# Mutating a minibinder against a Clostridia stress responsive protein

The surface this binder covers is a mostly helical stretch near the C-terminal end of a stress responsive protein from Clostridia. It mixes charged side chains with leucine, proline and histidine. The binder is a helical miniprotein of 83 residues.

Target sequence, possibly one domain of the protein: MLKHIVLYKLNEEGLKNLDKIKNNFLSMRGKIDGLLSVECGADVLKSERSFDFALVCEFENLESFKAYKTHPVHLPVKEYMHTVVESSKSCDFIE

Starting binder: QNSKEAVRNVFRFLISLYEKDPKAHDRIAAMIMEMHENGGKGAREAAKEVLRVAKKYGFTPFDSMSVEEMEQTLLNFARFHFQ

The two are predicted to dock like this:
């Protein structure tokens, strides 16, 4: 099982549209083979080291994760994120 | 900003291509992913194929783009999309 974690810093438009970002990610649930879970949300601590929004996905394996990157359900979600992300960091691990 | 819109148009192209020709979509998406995994090697070949297929299926936002502009656009797209 592969865990995909992304931390985002958002521009001003993204910070005004946190619910849209969340709903876009959650809309992928049940629509992509091998995508086992989607969890996400806006940061609530707002500390110096905080990011603005987190995405946590679980995939069956690396093959499922690679297929997700170009999946037609994921692409519109990523297109919107492109307009609102300032920077991101990720960690992808197998447990 | 023009480069940001170009990257956004790669997403739109891939989305629309899947509806018209899913096999072409999968092949082009794989070319771009492979380019990224190989440090940008193959970017010119991927750019030529994107422009050829875009013209074949009438994706007009790319009509004025050179191969060189598309190369840079695909590298920028991959940097954002594939980390």
């Amino acid at each position: 099982m592969l865990k995909h974690i992304v931390l985002y810093k958002l521009n001003e438009e993204g910070l005004k549209n946190l619910d849209k970002i969340k709903n876009n990610f959650l809309s992928m649930r049940g629509k992509i083979d091998g995508l086992l879970s989607v969890e996400c949300g806006a940061d609530v601590l707002k500390s110096e080291r905080s990011f603005d929004f987190a995405l946590v996905c679980e995939f069956e394996n690396l093959e499922s994760f690679k297929a997700y990157k170009t999946h037609p359900v994921h692409l519109p979600v990523k297109e919107y994120m492109h307009t609102v992300v300032e920077s991101s960091k990720s960690c992808d691990f197998i447990e | 900003q023009n480069s940001k819109e170009a990257v956004r148009n790669v997403f739109r192209f891939l989305i629309s291509l899947y509806e018209k020709d899913p096999k072409a979509h999968d092949r082009i998406a794989a070319m771009i992913m492979e380019m990224h995994e190989n440090g940008g090697k193959g970017a010119r070949e991927a750019a030529k194929e994107v422009l050829r297929v875009a013209k074949k299926y009438g994706f007009t936002p790319f009509d004025s783009m050179s191969v060189e502009e598309m190369e840079q656009t695909l590298l920028n797209f991959a940097r954002f999309h594939f980390q």

All structures and outcomes here are computed, and none is measured in an experiment. Every mutation is in the binder, and each variant is built on and compared with the best design so far.

## N2S+H25F

Q: Binder Asn2, in a loop, has no steady target contact, while His25 in helix 2 hydrogen-bonds to the backbone of target Thr70. What happens with serine and phenylalanine?

A: The modelled interface improves, and both mutations carry forward. Ser2 makes no steady contact either, but Phe25 rests against target Pro72 and Leu75. Covering this nonpolar patch probably outweighs the lost hydrogen bond, though H25F is not tested alone.

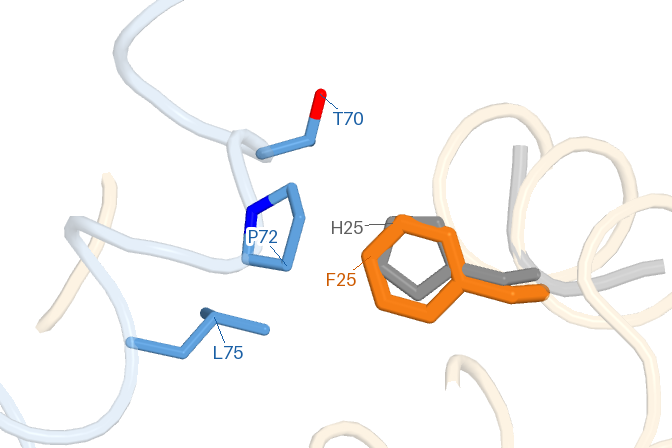
H25F beside target Thr70, Pro72 and Leu75, with the old side chain gray, the new one orange and target residues blue. These views use one predicted model apiece and draw its polar contacts as dashes; only those that persist from model to model count as bonds in the text.

## E34R+N76D

Q: Neither Glu34 in binder helix 2 nor Asn76 in helix 4 steadily touches the target. Does changing their charges matter?

A: The modelled interface is about the same, so the variant is set aside. Arg34 and Asp76 find no lasting partners on the target, which likely explains the indifference.

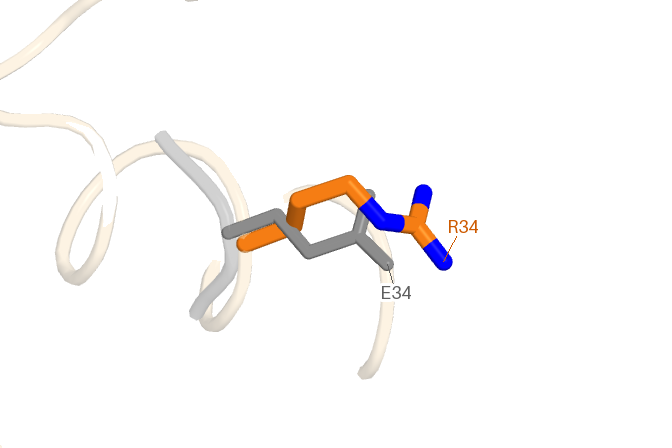
E34R, with no target residue near enough to draw.

## I15D+F80W

Q: Binder Ile15 in helix 1 lies against target Leu75 and Pro76, and Phe80 in helix 4 against target Lys78, Met81 and His82. How do aspartate and tryptophan fare?

A: The modelled interface deteriorates. Trp80 keeps the same three partners, whereas Asp15 only grazes target Pro76. A short, charged side chain plausibly suits that nonpolar patch poorly, but the larger ring may contribute too.

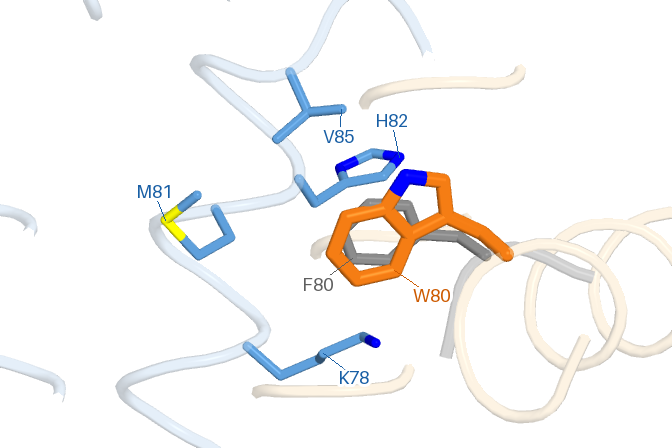
F80W with target Lys78, Met81, His82 and Val85.

## R12H+F80S

Q: Binder Arg12 in helix 1 now only brushes target Glu79, while Phe80 meets target Lys78, Met81 and His82. What do histidine and serine do?

A: The modelled interface holds roughly steady, and neither mutation is kept. His12 packs against target Glu79 and hydrogen-bonds to it. Ser80 scarcely reaches the target, and binder His81 loses its backbone hydrogen bond to target Lys78. Gains may offset losses, or the ring at position 80 may be dispensable.

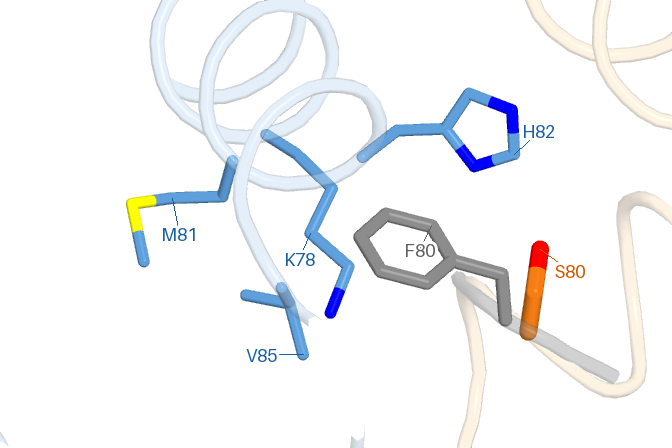
F80S with target Lys78, Met81, His82 and Val85.

## F11L+I15F

Q: In binder helix 1, Phe11 contacts target Leu75, Lys78, Glu79 and His82, and Ile15 contacts target Leu75 and Pro76. What if the aromatic ring moves one turn along?

A: The modelled interface deteriorates sharply. No reliable bound arrangement emerges, so there are no new contacts to read. Both replacements are hydrophobic, suggesting that shape matters here as well as greasiness.

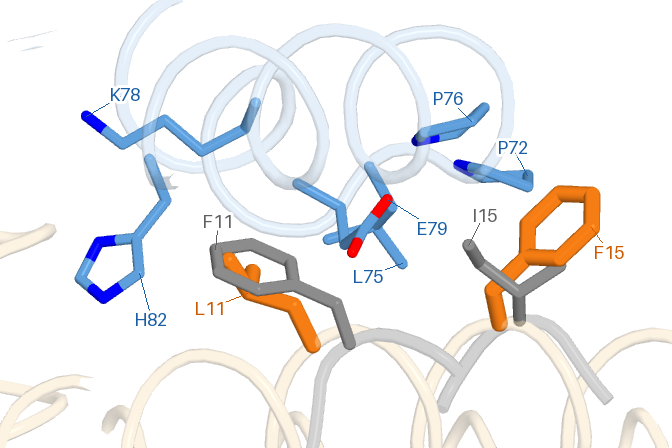
F11L+I15F with target Pro72, Leu75, Pro76, Lys78, Glu79 and His82.

## K4I

Q: Binder Lys4, early in helix 1, leans on target His82 and forms a backbone hydrogen bond with it. How does isoleucine compare?

A: A large deterioration of the modelled interface follows. Ile4 keeps the hydrogen bond but not the packing. Binder Phe11 also loses target His82, and Phe25 loses target Pro72, although binder His81 gains a backbone bond to target Lys69. Lysine's long, flexible chain may help seat the whole helix.

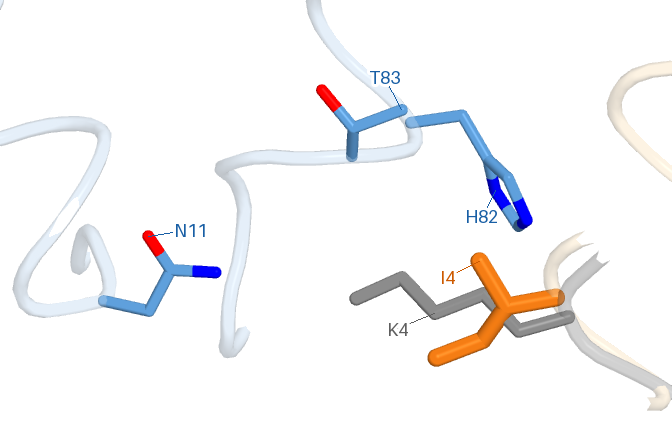
K4I with target Asn11, His82 and Thr83.

## R8I

Q: Arg8 in binder helix 1 lies along target Glu79 and Thr83 and forms a salt bridge with the glutamate. What does isoleucine do here?

A: The modelled interface deteriorates greatly. Ile8 contacts target His82 and Thr83, but the salt bridge is gone and binder Phe11 slips off target His82. Arginine's reach and charge probably help anchor this helix.

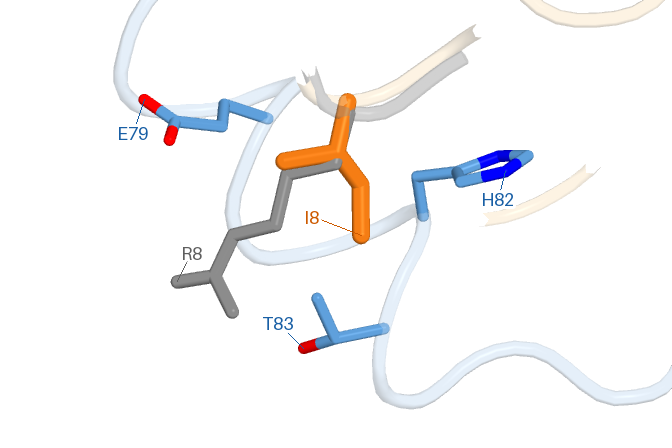
R8I with target Glu79, His82 and Thr83.

## F82Q

Q: Binder Phe82 in helix 4 covers target Lys69 and Thr70. What comes of a polar glutamine?

A: The modelled interface deteriorates. Gln82 gives up that packing and makes a backbone hydrogen bond with target Ser90, while binder Gln83 bonds to target Ser88. Binder His81 loses its backbone bond to target Lys78. The binder's tail appears to rearrange, and its new contacts seemingly cannot replace the ring.

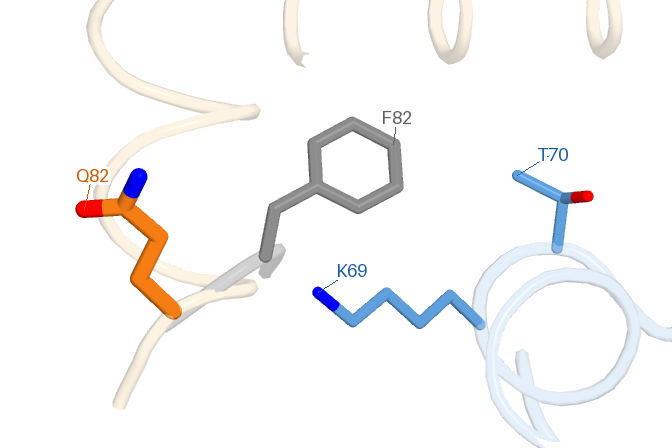
F82Q with target Lys69 and Thr70.

## Y18F+F80Y

Q: Binder Tyr18 in helix 1 sits on target Pro72, and Phe80 on target Lys78, Met81 and His82. What if one ring loses a hydroxyl and the other gains one?

A: This pair makes the modelled interface deteriorate. Phe18 still sits on target Pro72. Tyr80 retains target Lys78 and His82 and hydrogen-bonds to the histidine's backbone, but leaves Met81. This variant cannot separate the two effects.

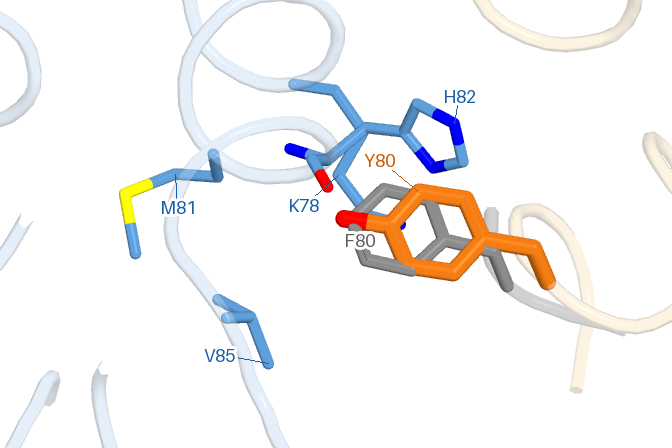
F80Y, from Y18F+F80Y, with target Lys78, Met81, His82 and Val85.

## F80Y

Q: What happens when binder Phe80, against target Lys78, Met81 and His82, is the only residue changed?

A: With tyrosine alone, the modelled interface also deteriorates, so Y18F need not explain the previous result. Tyr80 again trades target Met81 for a bond to the His82 backbone. Since serine was tolerated alongside R12H, lost packing is an incomplete explanation; the hydroxyl may hold the ring in a less favorable position.

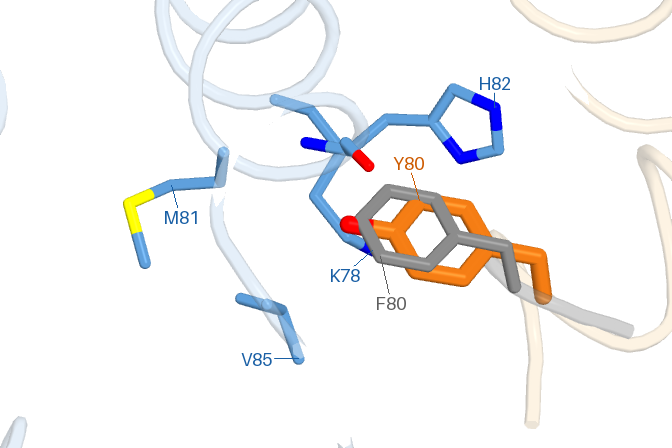
F80Y with target Lys78, Met81, His82 and Val85.

## F11I+E37Q

Q: Binder Phe11 spans target Leu75, Lys78, Glu79 and His82, while Glu37 in helix 2 just grazes target Lys66. How do isoleucine and glutamine fare?

A: The modelled interface deteriorates severely. Gln37 remains marginal, Ile11 misses target His82, and binder Phe80 loses all three of its target partners. The Phe11 ring may support helix 4's placement as well as its own contacts, though E37Q cannot be excluded.

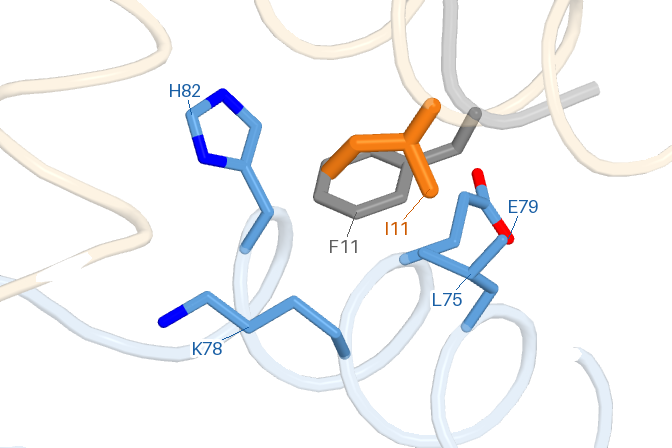
F11I with target Leu75, Lys78, Glu79 and His82.

## L14M

Q: Leu14 in binder helix 1 makes only glancing contact with target Leu75. Does methionine change anything?

A: The modelled interface is essentially unchanged, and leucine stays. Met14 is just as distant a neighbor, so the extra flexibility apparently adds little.

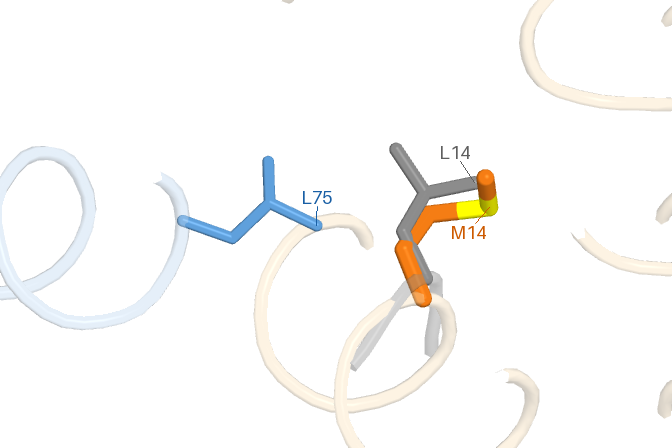
L14M with target Leu75.

## A29V

Q: Ala29 in binder helix 2 rests on target Thr70. What is the effect of the larger valine?

A: Little changes in the modelled interface, and alanine is retained. Val29 touches the same threonine and gains no other partner, suggesting room for either small side chain.

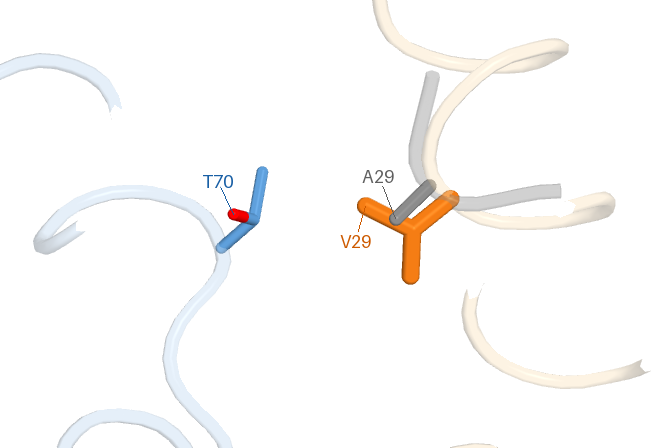
A29V with target Thr70.

## E19K+M33R

Q: Binder Glu19 in helix 1 has no steady target contact, and Met33 in helix 2 lies against target Lys69. What do two positive residues bring?

A: The modelled interface improves, and both join the best design so far. Lys19 finds no steady partner. Arg33 lies along target Lys66 and hydrogen-bonds to its backbone, and binder His81 gains bonds to target Lys69 and Lys78. Binder Phe25 loses target Pro72, and Phe80 loses target Met81. The new bonds plausibly outweigh these losses, but neither mutation is isolated.

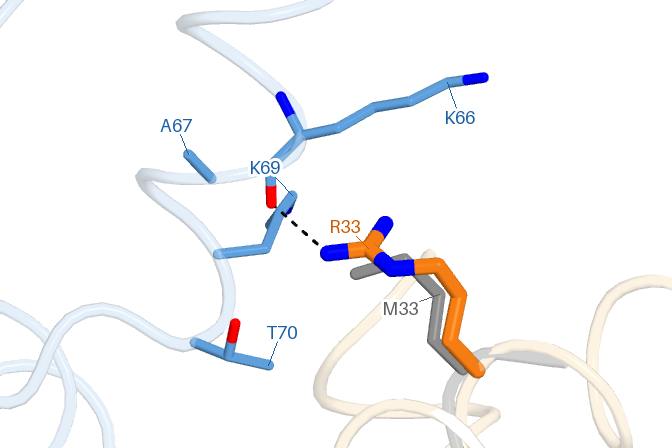
M33R with target Lys66, Ala67, Lys69 and Thr70.

## R8K+F11N

Q: Binder Arg8 pairs with target Glu79 and touches Thr83, while Phe11 contacts target Leu75, Lys78, Glu79 and His82. How do lysine and asparagine compare?

A: The modelled interface deteriorates drastically, with no dependable placement of the binder. Lysine preserves the charge, so replacing a broad ring with a small polar group is the likelier cause, though arginine's shape may also matter.

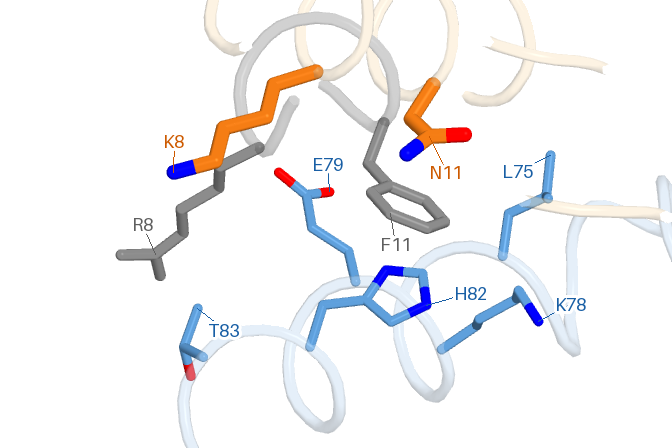
R8K+F11N with target Leu75, Lys78, Glu79, His82 and Thr83.

## F80V+H81E

Q: In binder helix 4, Phe80 now packs against target Lys78 and His82. His81 hydrogen-bonds to target Lys69 and Lys78 and leans on the latter. What follows from valine and glutamate?

A: The modelled interface deteriorates. Glu81 forms a salt bridge with target Lys78 and hydrogen bonds with Lys69 and His74, while Val80 has only a backbone bond to target Lys78. Stripping water from the glutamate may cost more than these bonds return, and the smaller valine may also contribute.

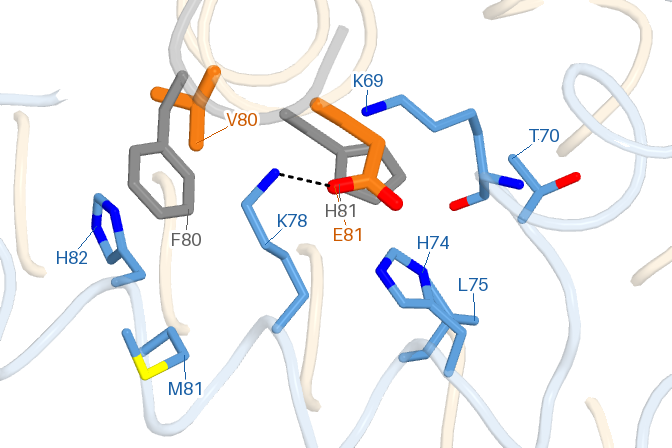
F80V+H81E with target Lys69, Thr70, His74, Leu75, Lys78, Met81 and His82.

## H81L

Q: Binder His81 has several hydrogen bonds to target Lys69 and Lys78. What happens with nonpolar leucine?

A: The modelled interface improves, and H81L carries forward. Leu81 only lightly touches target Lys69, Thr70, His74, Leu75 and Lys78. However, binder Phe25 regains target Pro72, and Phe80 regains target Met81 and adds a backbone bond to Lys78. Leucine may let its neighbors settle without placing a polar group in the site.

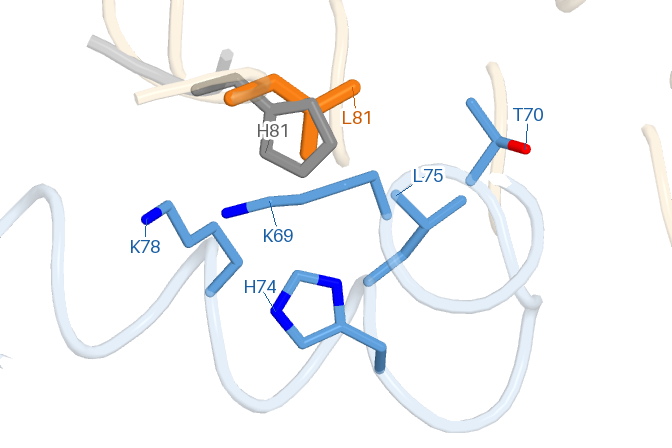
H81L with target Lys69, Thr70, His74, Leu75 and Lys78.

## V7A+F80Y

Q: Val7 in binder helix 1 touches target His82, and Phe80 meets target Lys78, Met81 and His82. How do alanine and tyrosine fare?

A: Here the modelled interface deteriorates. Ala7 hardly reaches target His82, and Tyr80 bonds to the target backbone at Lys78 and His82 while leaving Met81. Because F80Y was unfavorable alone, the cost of V7A is uncertain.

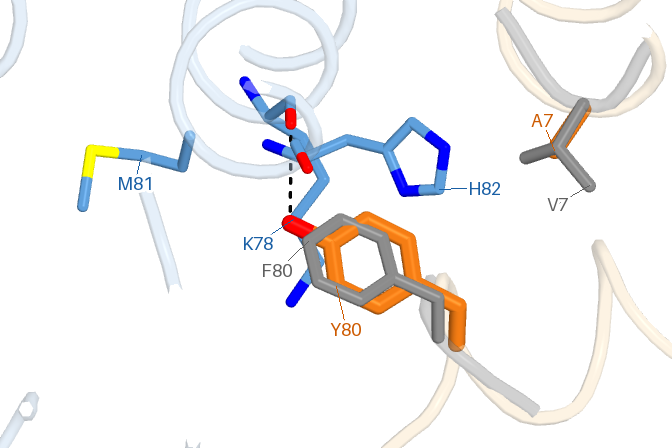
V7A+F80Y with target Lys78, Met81 and His82.

## V7Y+R8S

Q: Binder Val7 rests on target His82, while Arg8 contacts target Thr83 and forms its salt bridge with Glu79. What do tyrosine and serine do?

A: The modelled interface deteriorates steeply. Tyr7 keeps target His82, but Ser8 only skims Glu79 and His82. Farther away, binder Arg33 releases target Lys66. Losing Arg8 is the likely cause, given R8I, although tyrosine's bulk may add to it.

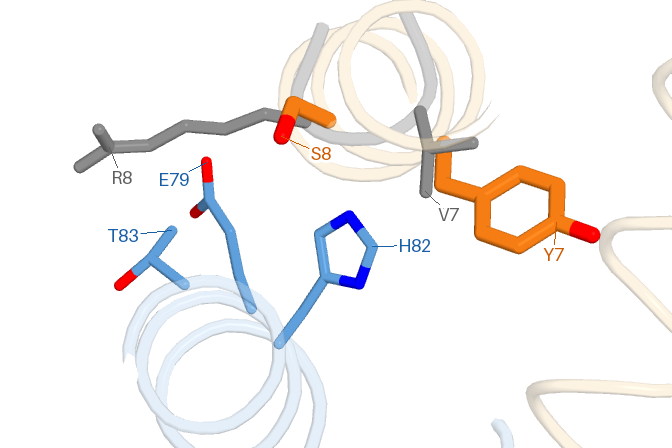
V7Y+R8S with target Glu79, His82 and Thr83.

## The overall best design

The best design carries N2S+E19K+H25F+M33R+H81L. Its modelled interface improves greatly on the start and is predicted with confidence.

Final binder: QSSKEAVRNVFRFLISLYKKDPKAFDRIAAMIREMHENGGKGAREAAKEVLRVAKKYGFTPFDSMSVEEMEQTLLNFARFLFQ

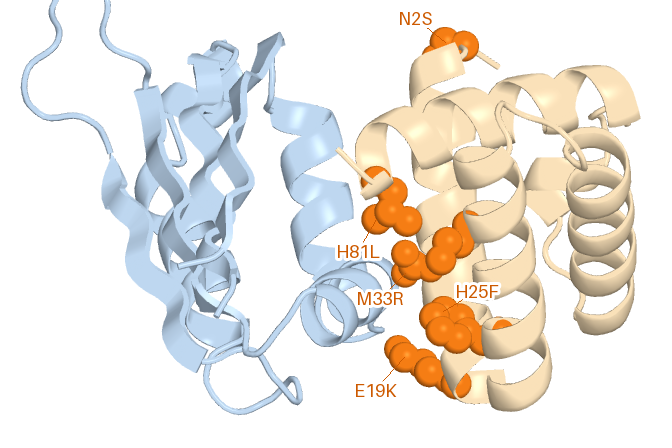
The final complex, with the target pale blue, the binder pale orange and side chains that differ from the start as orange spheres.

## What this target wants from a binder

The predictions favor a helix 1 with long, flexible Lys4 against target His82, Arg8 paired with target Glu79, and aromatic Phe11 spanning target Leu75 to His82. Every variant altering one of these three deteriorates greatly, though Phe11 is never changed alone.

Around target Pro72, Leu75 and Pro76, they favor hydrophobic cover from binder Ile15, Tyr18 and Phe25. Binder Arg33, introduced together with Lys19, supplies a hydrogen bond to the target backbone at Lys66. In helix 4, the models prefer nonpolar Leu81 and aromatic Phe82, the latter over target Lys69 and Thr70. Phenylalanine beats tyrosine at binder position 80, although serine is tolerated there alongside His12. The substitutions tried at binder positions 14, 29, 34 and 76 make little difference.

The predictions argue against removing the Arg8 salt bridge, shrinking Phe11, or trading packing for polar contacts at Phe82. Extra hydrogen bonds alone do not reliably improve this modelled interface.